Reading mutations in a minibinder against the ATP synthase epsilon chain

The target is the epsilon chain of ATP synthase from Thermotoga petrophila.

Target sequence: MKVKIVTPYGIVYDRESDFISFRTVEGSMGILPRRAPIVTQLSVCDVKIKSGDDEYHLKVAGGFLLCDGKDVIIITEEAGREEDISPDRFMEARERVERVRRFFQSSL

Starting binder, a helical protein of 78 residues: MSVEDVIRILKISITILEDALKKSPRTQERTVELIKFAMLFLAEVGGLPEFYEALKMENAEELRDFLREALKEYEPLA

Predicted complex (target, then binder):
Amino acid sequence: MKVKIVTPYGIVYDRESDFISFRTVEGSMGILPRRAPIVTQLSVCDVKIKSGDDEYHLKVAGGFLLCDGKDVIIITEEAGREEDISPDRFMEARERVERVRRFFQSSL
Amino acid sequence: MSVEDVIRILKISITILEDALKKSPRTQERTVELIKFAMLFLAEVGGLPEFYEALKMENAEELRDFLREALKEYEPLA
């Protein structure tokens, strides 16, 4: 299962992985290989990724997770390890995503 | 955001919509809404304003077809 986390500024994660856990706007969730296709909206959350014996812990400022059963891609404005995250920029990115979400809902 | 990333996002989104077309109208409507949010994110945050057009699509078939056309424009650039 290929997992990729993409921001406008670059790729934060790009590895073959065995498991990913995250929080959606509706609750906590995880993906194992060969899951049926899904799209979901992420909250501001911690993302845990297992790849062999390695475990990665990343923060994600909302966004979207797309899975086709083979690949998982997260699109987000800001992501990274906690020590690499700017708290102010993380909150600004989250607020911008929420404004876009509200605009889309008001236009429907 | 690279051309390869856009191509991957489009391919995955098309697969999700094709799967949704096999399911209930409620599942299709929810899937369309979520893919539209992802496309709006690409437009606003990703700086790819062509994806605003996704908001005009009325159903899963139209949205899938729009994304297929976008994919045809992006694949040659990779």

The target's site centres on strands bearing the nonpolar Val6, Val39, Phe64, Leu66, Ile73 and Ile75, with charges at Lys4, Asp68 and Glu77 and a helix carrying Phe104. The binder meets it mainly through its first two helices.

All structures and effects on binding here come from computation, not experiment. Each step mutates the parent, the best design so far, which changes only when a variant beats it. Mutated residues belong to the binder, and the partners they contact belong to the target.

Step 1 puts glycine in place of Ile9, leucine in place of Asp19 and threonine in place of Phe41. On the first helix, Ile9 touches Ile73 and Ile75, and Asp19 touches Pro37. On the second, Phe41 spans Phe64, Ile75, Thr76, Glu77 and Val97. Is this variant a stronger or weaker binder?

Prediction: Much weaker. Leu19 keeps Pro37, but Gly9 only grazes Leu66 and Thr41 retains just Phe64 and Ile75. Lost nonpolar contact and glycine's flexibility in a helix may both contribute.

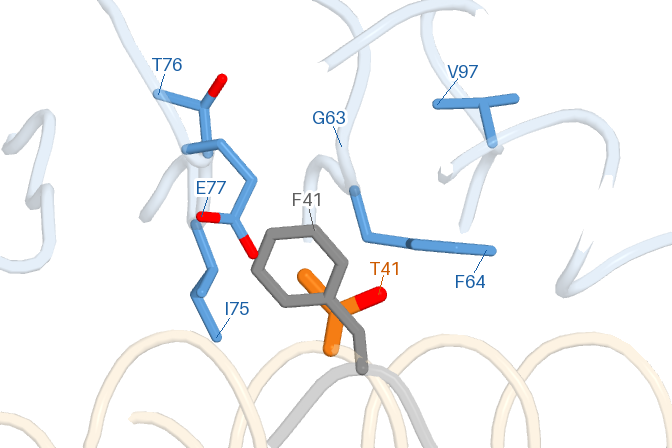
Threonine in place of Phe41 near target Phe64 and Ile75, with the old side chain gray, the new one orange and target residues blue. The close-ups each come from a single predicted structure, whose polar contacts are dashed; some don't hold up in repeat predictions, and the text doesn't count them.

Step 2 tries valine in place of Ile9, beside Ile73 and Ile75, and again leucine in place of Asp19, beside Pro37. Does the binder hold on any differently?

Prediction: Not really. Val9 keeps Ile73 but loses Ile75, and Leu19 still meets Pro37. This suggests that Leu19 is not the main problem in step 1.

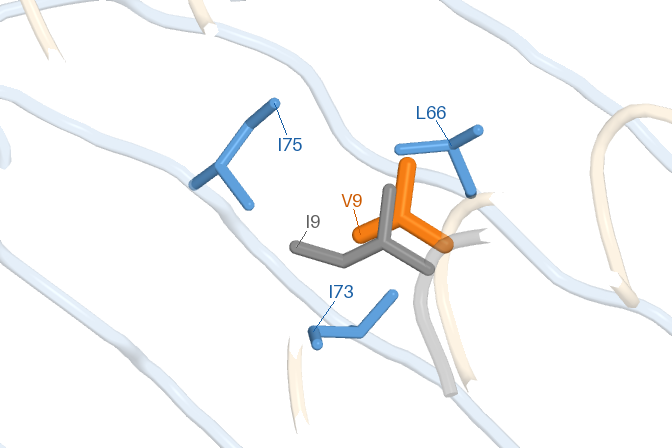
Valine in place of Ile9, with target Leu66, Ile73 and Ile75.

Step 3 has tryptophan in place of Met1, leucine in place of Lys36 and serine in place of Phe41. The old residues touch Val6, Phe104 and the patch around Phe64, respectively. Good or bad for binding?

Prediction: Very bad. Trp1 reaches Thr7, Pro8 and Ile75, but Leu36 and Ser41 hardly meet the target. The second helix's loss of contact probably outweighs the gain at the terminus.

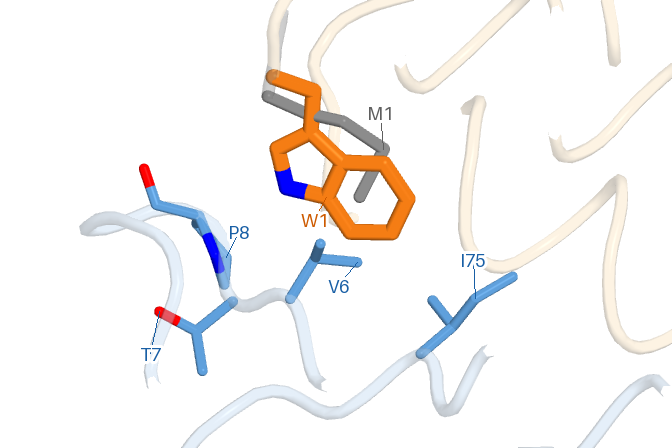
Tryptophan in place of Met1, with target Val6, Thr7, Pro8 and Ile75.

Step 4 places tryptophan in place of Ile12, which lies against Leu66, Cys67, Asp68 and Ile73, and leucine in place of Glu44, which touches Val100. What does this do to the strength of the complex?

Prediction: Weakens it greatly. Trp12 keeps those partners and hydrogen bonds to Asp68 and the backbone of Asp71, while Leu44 only brushes Val100. The contacts alone do not explain so large a loss.

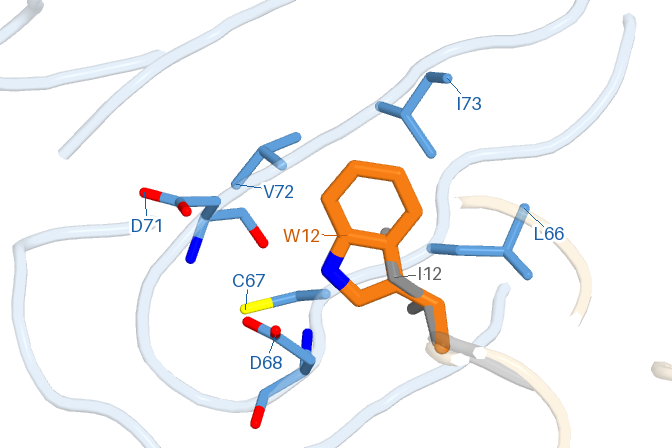
Tryptophan in place of Ile12, with target Leu66, Asp68, Asp71 and Ile73.

Step 5 sets valine in place of Glu33, which skims Phe104, and valine in place of Leu42, which has no lasting partner. Does this second-helix variant bind more strongly or more weakly?

Prediction: More strongly, and it becomes the parent. Val33 rests against Phe103 and Phe104, whose rings plausibly prefer a nonpolar neighbour to a charge. Val42 stays off the target, though it could contribute indirectly.

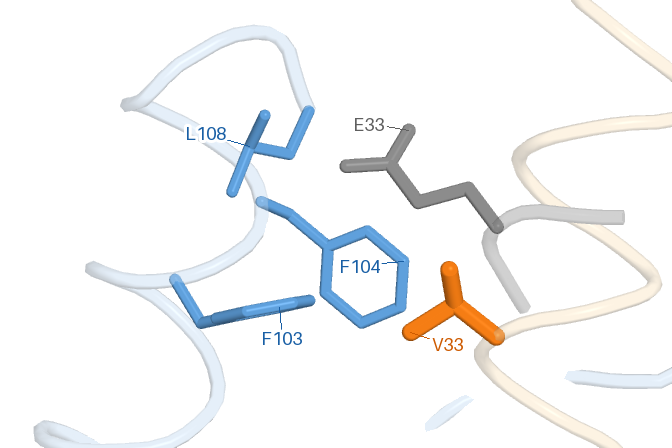
Valine in place of Glu33, with target Phe103, Phe104 and Leu108.

Step 6 brings arginine in place of Val33, next to those two rings, and phenylalanine in place of Gly46, a second-helix residue without steady contact. Does the binder's grip change?

Prediction: It stays about the same. Arg33 meets Leu108 and hydrogen bonds to the backbone of Ser107, while Phe46 covers Val6, Thr7, Pro8 and Ile75. Gains and losses may cancel.

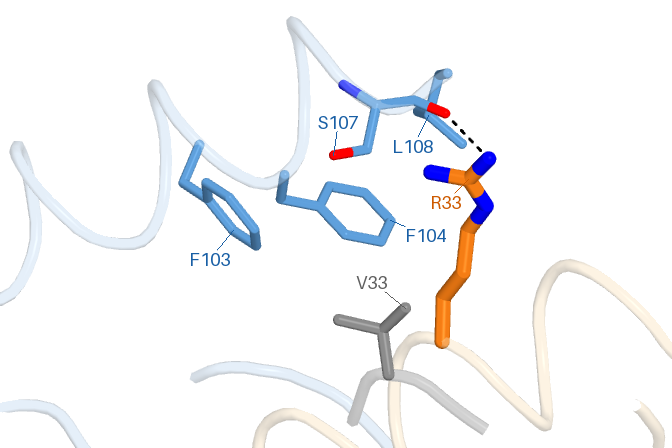
Arginine in place of Val33, with target Phe103, Phe104, Ser107 and Leu108.

Step 7 uses arginine in place of Thr31, which grazes Val39, and tryptophan in place of Leu34, which sits among Val39, Thr40, Phe64 and Phe104. Is that good or bad for binding?

Prediction: Very bad. Arg31 hydrogen bonds to the backbone of Pro37, and Trp34 meets Val39, Gln41 and Phe64. Binder Asp5 loses its salt bridge to target Lys4, so the added bulk may shift how the helices sit.

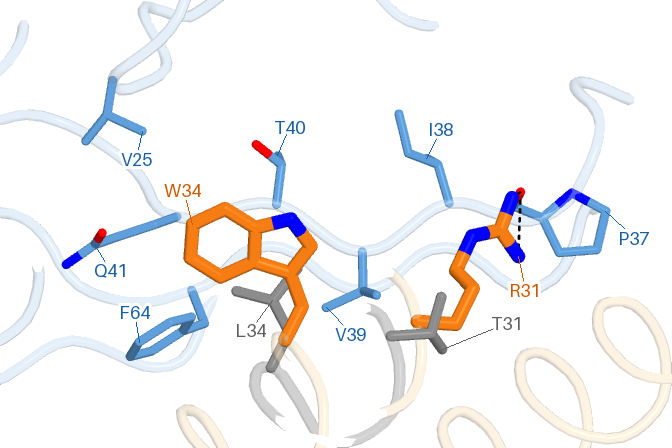
Tryptophan in place of Leu34 and arginine in place of Thr31, with target Pro37, Val39 and Phe64.

Step 8 puts glutamate in place of both Arg8 and Phe37. Arg8 touches Ile73 and lies near the similarly charged Lys4, while Phe37 contacts Phe64, Val100 and Phe104. What happens to the strength of the complex?

Prediction: Nothing notable. Glu8 forms a salt bridge with Lys4, but Glu37 keeps only Phe64. Better charge pairing may offset the lost aromatic contact.

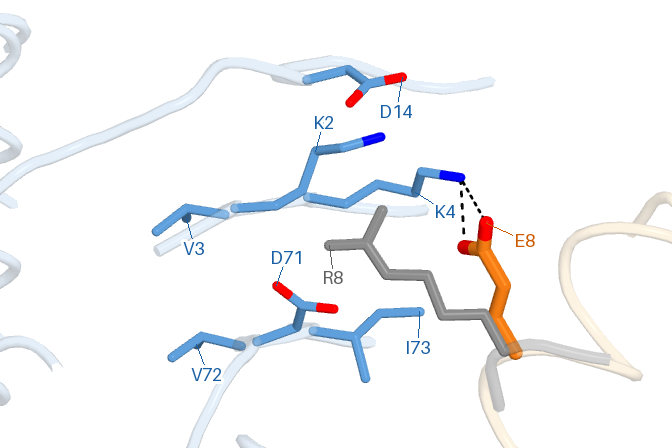
Glutamate in place of Arg8, with target Lys4 and Ile73.

Step 9 tries leucine in place of Arg8, still near Lys4 and Ile73, and threonine in place of Phe41, which in this parent touches Thr7, Pro8, Ile75 and Thr76. Stronger or weaker?

Prediction: Slightly stronger, and both mutations carry forward. Leu8 meets Asp71, and Thr41 keeps Ile75. Relieving the repulsion with Lys4 may pay for the missing ring, which appears dispensable in this setting.

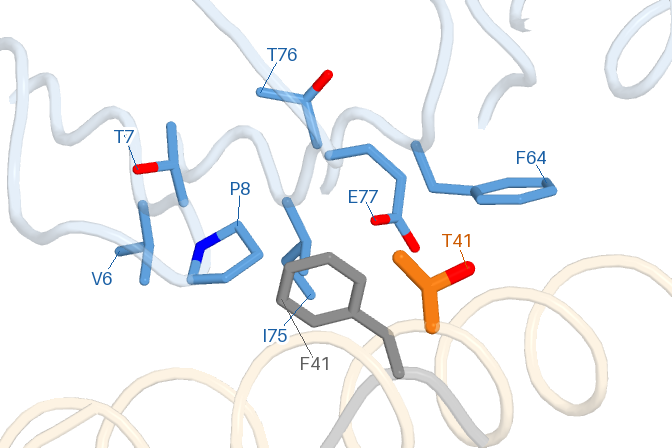
Threonine in place of Phe41, with target Thr7, Pro8, Ile75 and Thr76.

Step 10 has tyrosine in place of Asp5, phenylalanine in place of Leu34 and histidine in place of Glu44. Asp5 pairs with Lys4, Leu34 touches Val39 and Phe104, and Glu44 now has no regular partner. Does the binder hold on differently?

Prediction: Yes, it holds far less well and adopts another pose. Tyr5 lands on Ile38 and Val39, Phe34 moves to the patch around Phe64 and Ile75, and His44 stays free. The lost salt bridge and larger residue 34 may both disfavor the original fit.

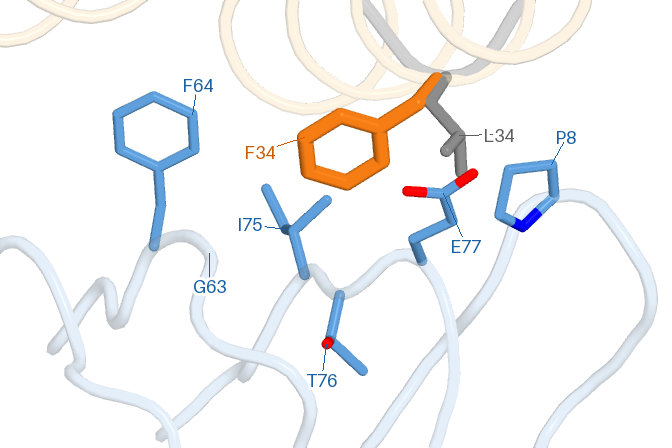
Phenylalanine in place of Leu34 near target Pro8, Phe64 and Ile75, with the parent laid onto the new pose.

Step 11 brings phenylalanine in place of Leu34, tryptophan in place of Phe37 and tyrosine in place of Ala38. Leu34 touches Val39 and Phe104, Phe37 spans Phe64 and the target helix, and Ala38 nestles against Phe64 and Leu66. Good or bad for binding?

Prediction: Bad. In an altered pose, Phe34 meets Phe64 and Ile75, Trp37 meets Arg96, and Tyr38 makes hydrogen bonds with Val6 and Glu77. The three rings may be too bulky for the original arrangement.

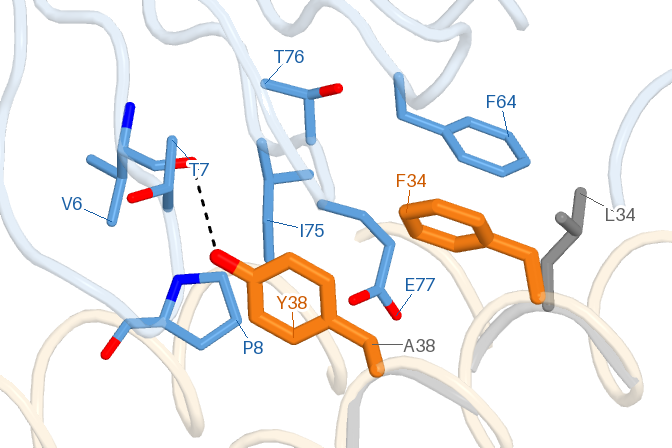
Tyrosine in place of Ala38 and phenylalanine in place of Leu34 near target Val6, Phe64 and Glu77, with the parent laid onto the new pose.

Step 12 sets leucine in place of Ile9, against Ile73 and Ile75, and lysine in place of Ile12, against Leu66, Cys67, Asp68, Asp71 and Ile73. What does this do to the complex?

Prediction: Weakens it sharply. Leu9 keeps both partners, while Lys12 forms salt bridges with the two aspartates but leaves Leu66 and Cys67. Those bridges probably cannot replace isoleucine's nonpolar fit, though Leu9 may share the blame.

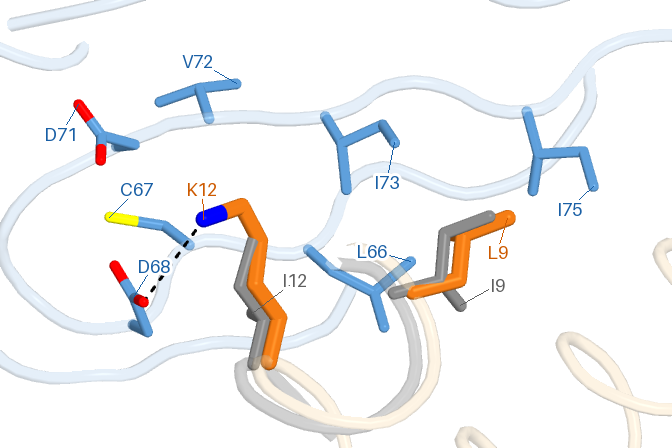
Lysine in place of Ile12 and leucine in place of Ile9, with target Leu66, Asp68, Asp71 and Ile73.

Step 13 uses arginine in place of Glu29, which touches Leu108, and glutamine in place of Phe37, which touches Phe64, Val100, Phe103 and Phe104. Is this binder stronger or weaker than the parent?

Prediction: Neither, about on par. Arg29 has no steady partner, and Gln37 retains Phe64 and Phe104. The ring at position 37 seems to matter less than its reach suggests.

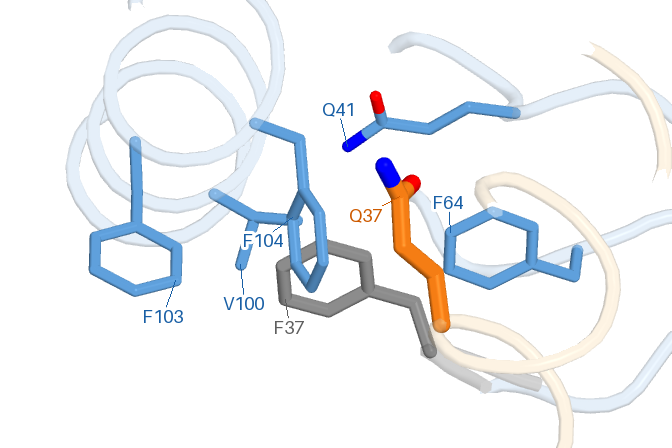
Glutamine in place of Phe37, with target Phe64, Val100, Phe103 and Phe104.

Step 14 puts lysine in place of Glu29, glutamine in place of Val33 and lysine in place of Pro76. Glu29 touches Leu108, Val33 touches Phe103 and Phe104, and Pro76 lies off the interface in the fourth helix. Does the hold change?

Prediction: Not really. Lys29 skims Ser107, Gln33 meets Phe104 and Leu108, and Lys76 remains clear. This part of the site appears to tolerate polar side chains.

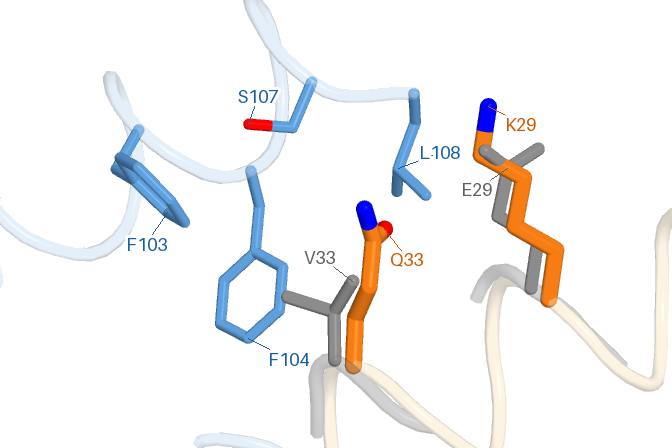
Glutamine in place of Val33 and lysine in place of Glu29, with target Phe104, Ser107 and Leu108.

Step 15 tries glutamate in place of Leu8, glycine in place of Phe37 and phenylalanine in place of Gly46. Leu8 touches Asp71, Phe37 spans Phe64 and the target helix, and Gly46 has no lasting contact. Good or bad for binding?

Prediction: Good, and this variant becomes the parent. Glu8 pairs with Lys4, and Phe46 covers Val6, Thr7, Pro8 and Ile75, while Gly37 only grazes Phe64 and Phe104. Phe46 may help more than in step 6 because binder Phe41 no longer occupies that patch, but no variant isolates its effect.

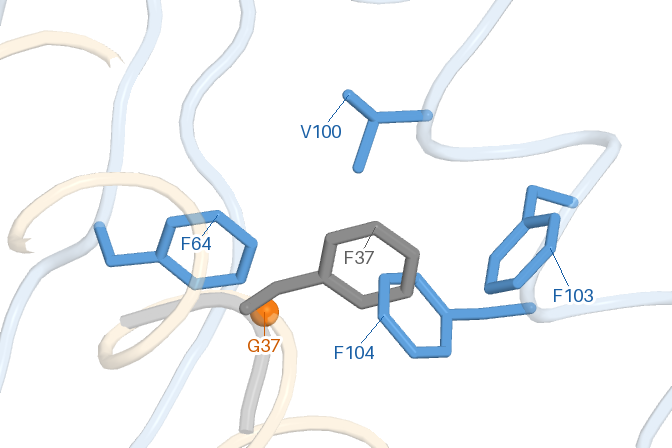
Glycine in place of Phe37, with target Phe64, Val100, Phe103 and Phe104.

Step 16 has alanine in place of Ser13, arginine in place of Glu29 and glutamine in place of Met57. Ser13 brushes Leu66, while Glu29 and the loop residue Met57 lack steady partners in this parent. What happens to the strength of the complex?

Prediction: Nothing notable. Ala13 brushes Leu66, Arg29 just reaches Leu108 and Gln57 stays clear, probably too little contact to matter.

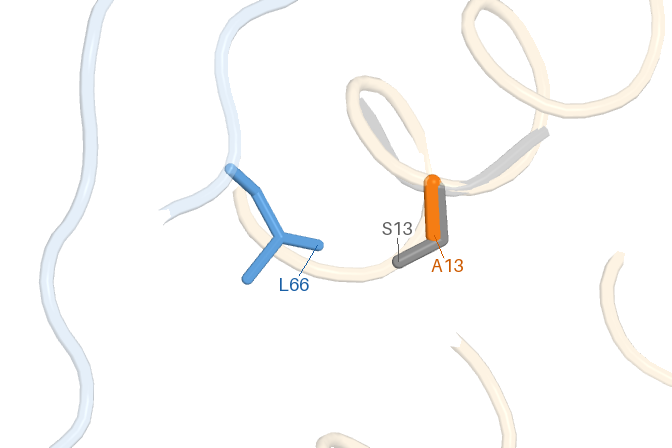
Alanine in place of Ser13, with target Leu66.

The best design is the step 15 variant, predicted to bind far better than the start. It differs from the start by carrying Glu8, Val33, Gly37, Thr41, Val42 and Phe46.

Final sequence: MSVEDVIEILKISITILEDALKKSPRTQERTVVLIKGAMLTVAEVFGLPEFYEALKMENAEELRDFLREALKEYEPLA

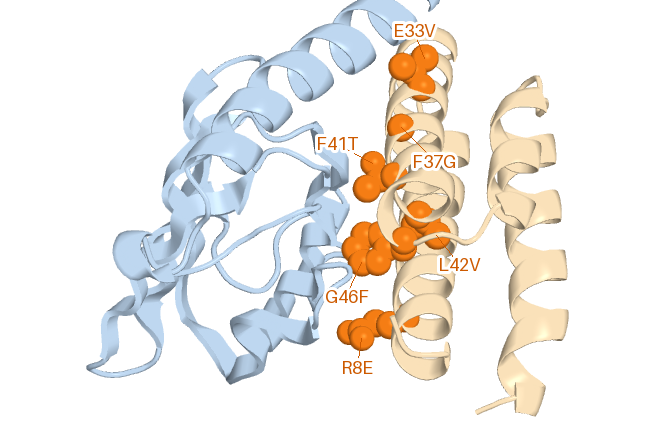
The final complex, with the target pale blue, the binder pale orange and side chains that differ from the start as orange spheres.

On the binder's first helix, the predictions favor branched nonpolar side chains: Ile9 against Ile73 and Ile75, Ile12 against Leu66 and Ile73, and Ile16, never varied, against Val39 and Leu66. They also favor acidic binder residues at positions 5 and 8, facing target Lys4.

On the second helix, they favor Val33 beside Phe104, Leu34 against Val39, a small Ala38 against Phe64 and Leu66, and an aromatic ring over target Pro8 and Ile75, best supplied here by Phe46 alongside Thr41. Binder positions 29, 33 and 37 accept varied side chains.

The changes to avoid, each seen only alongside other mutations, are glycine at binder position 9, tryptophan or lysine at 12, aromatic bulk at 34 or 38, and loss of the acid at 5. New hydrogen bonds or salt bridges do not ensure better predicted binding when the nonpolar fit is disturbed.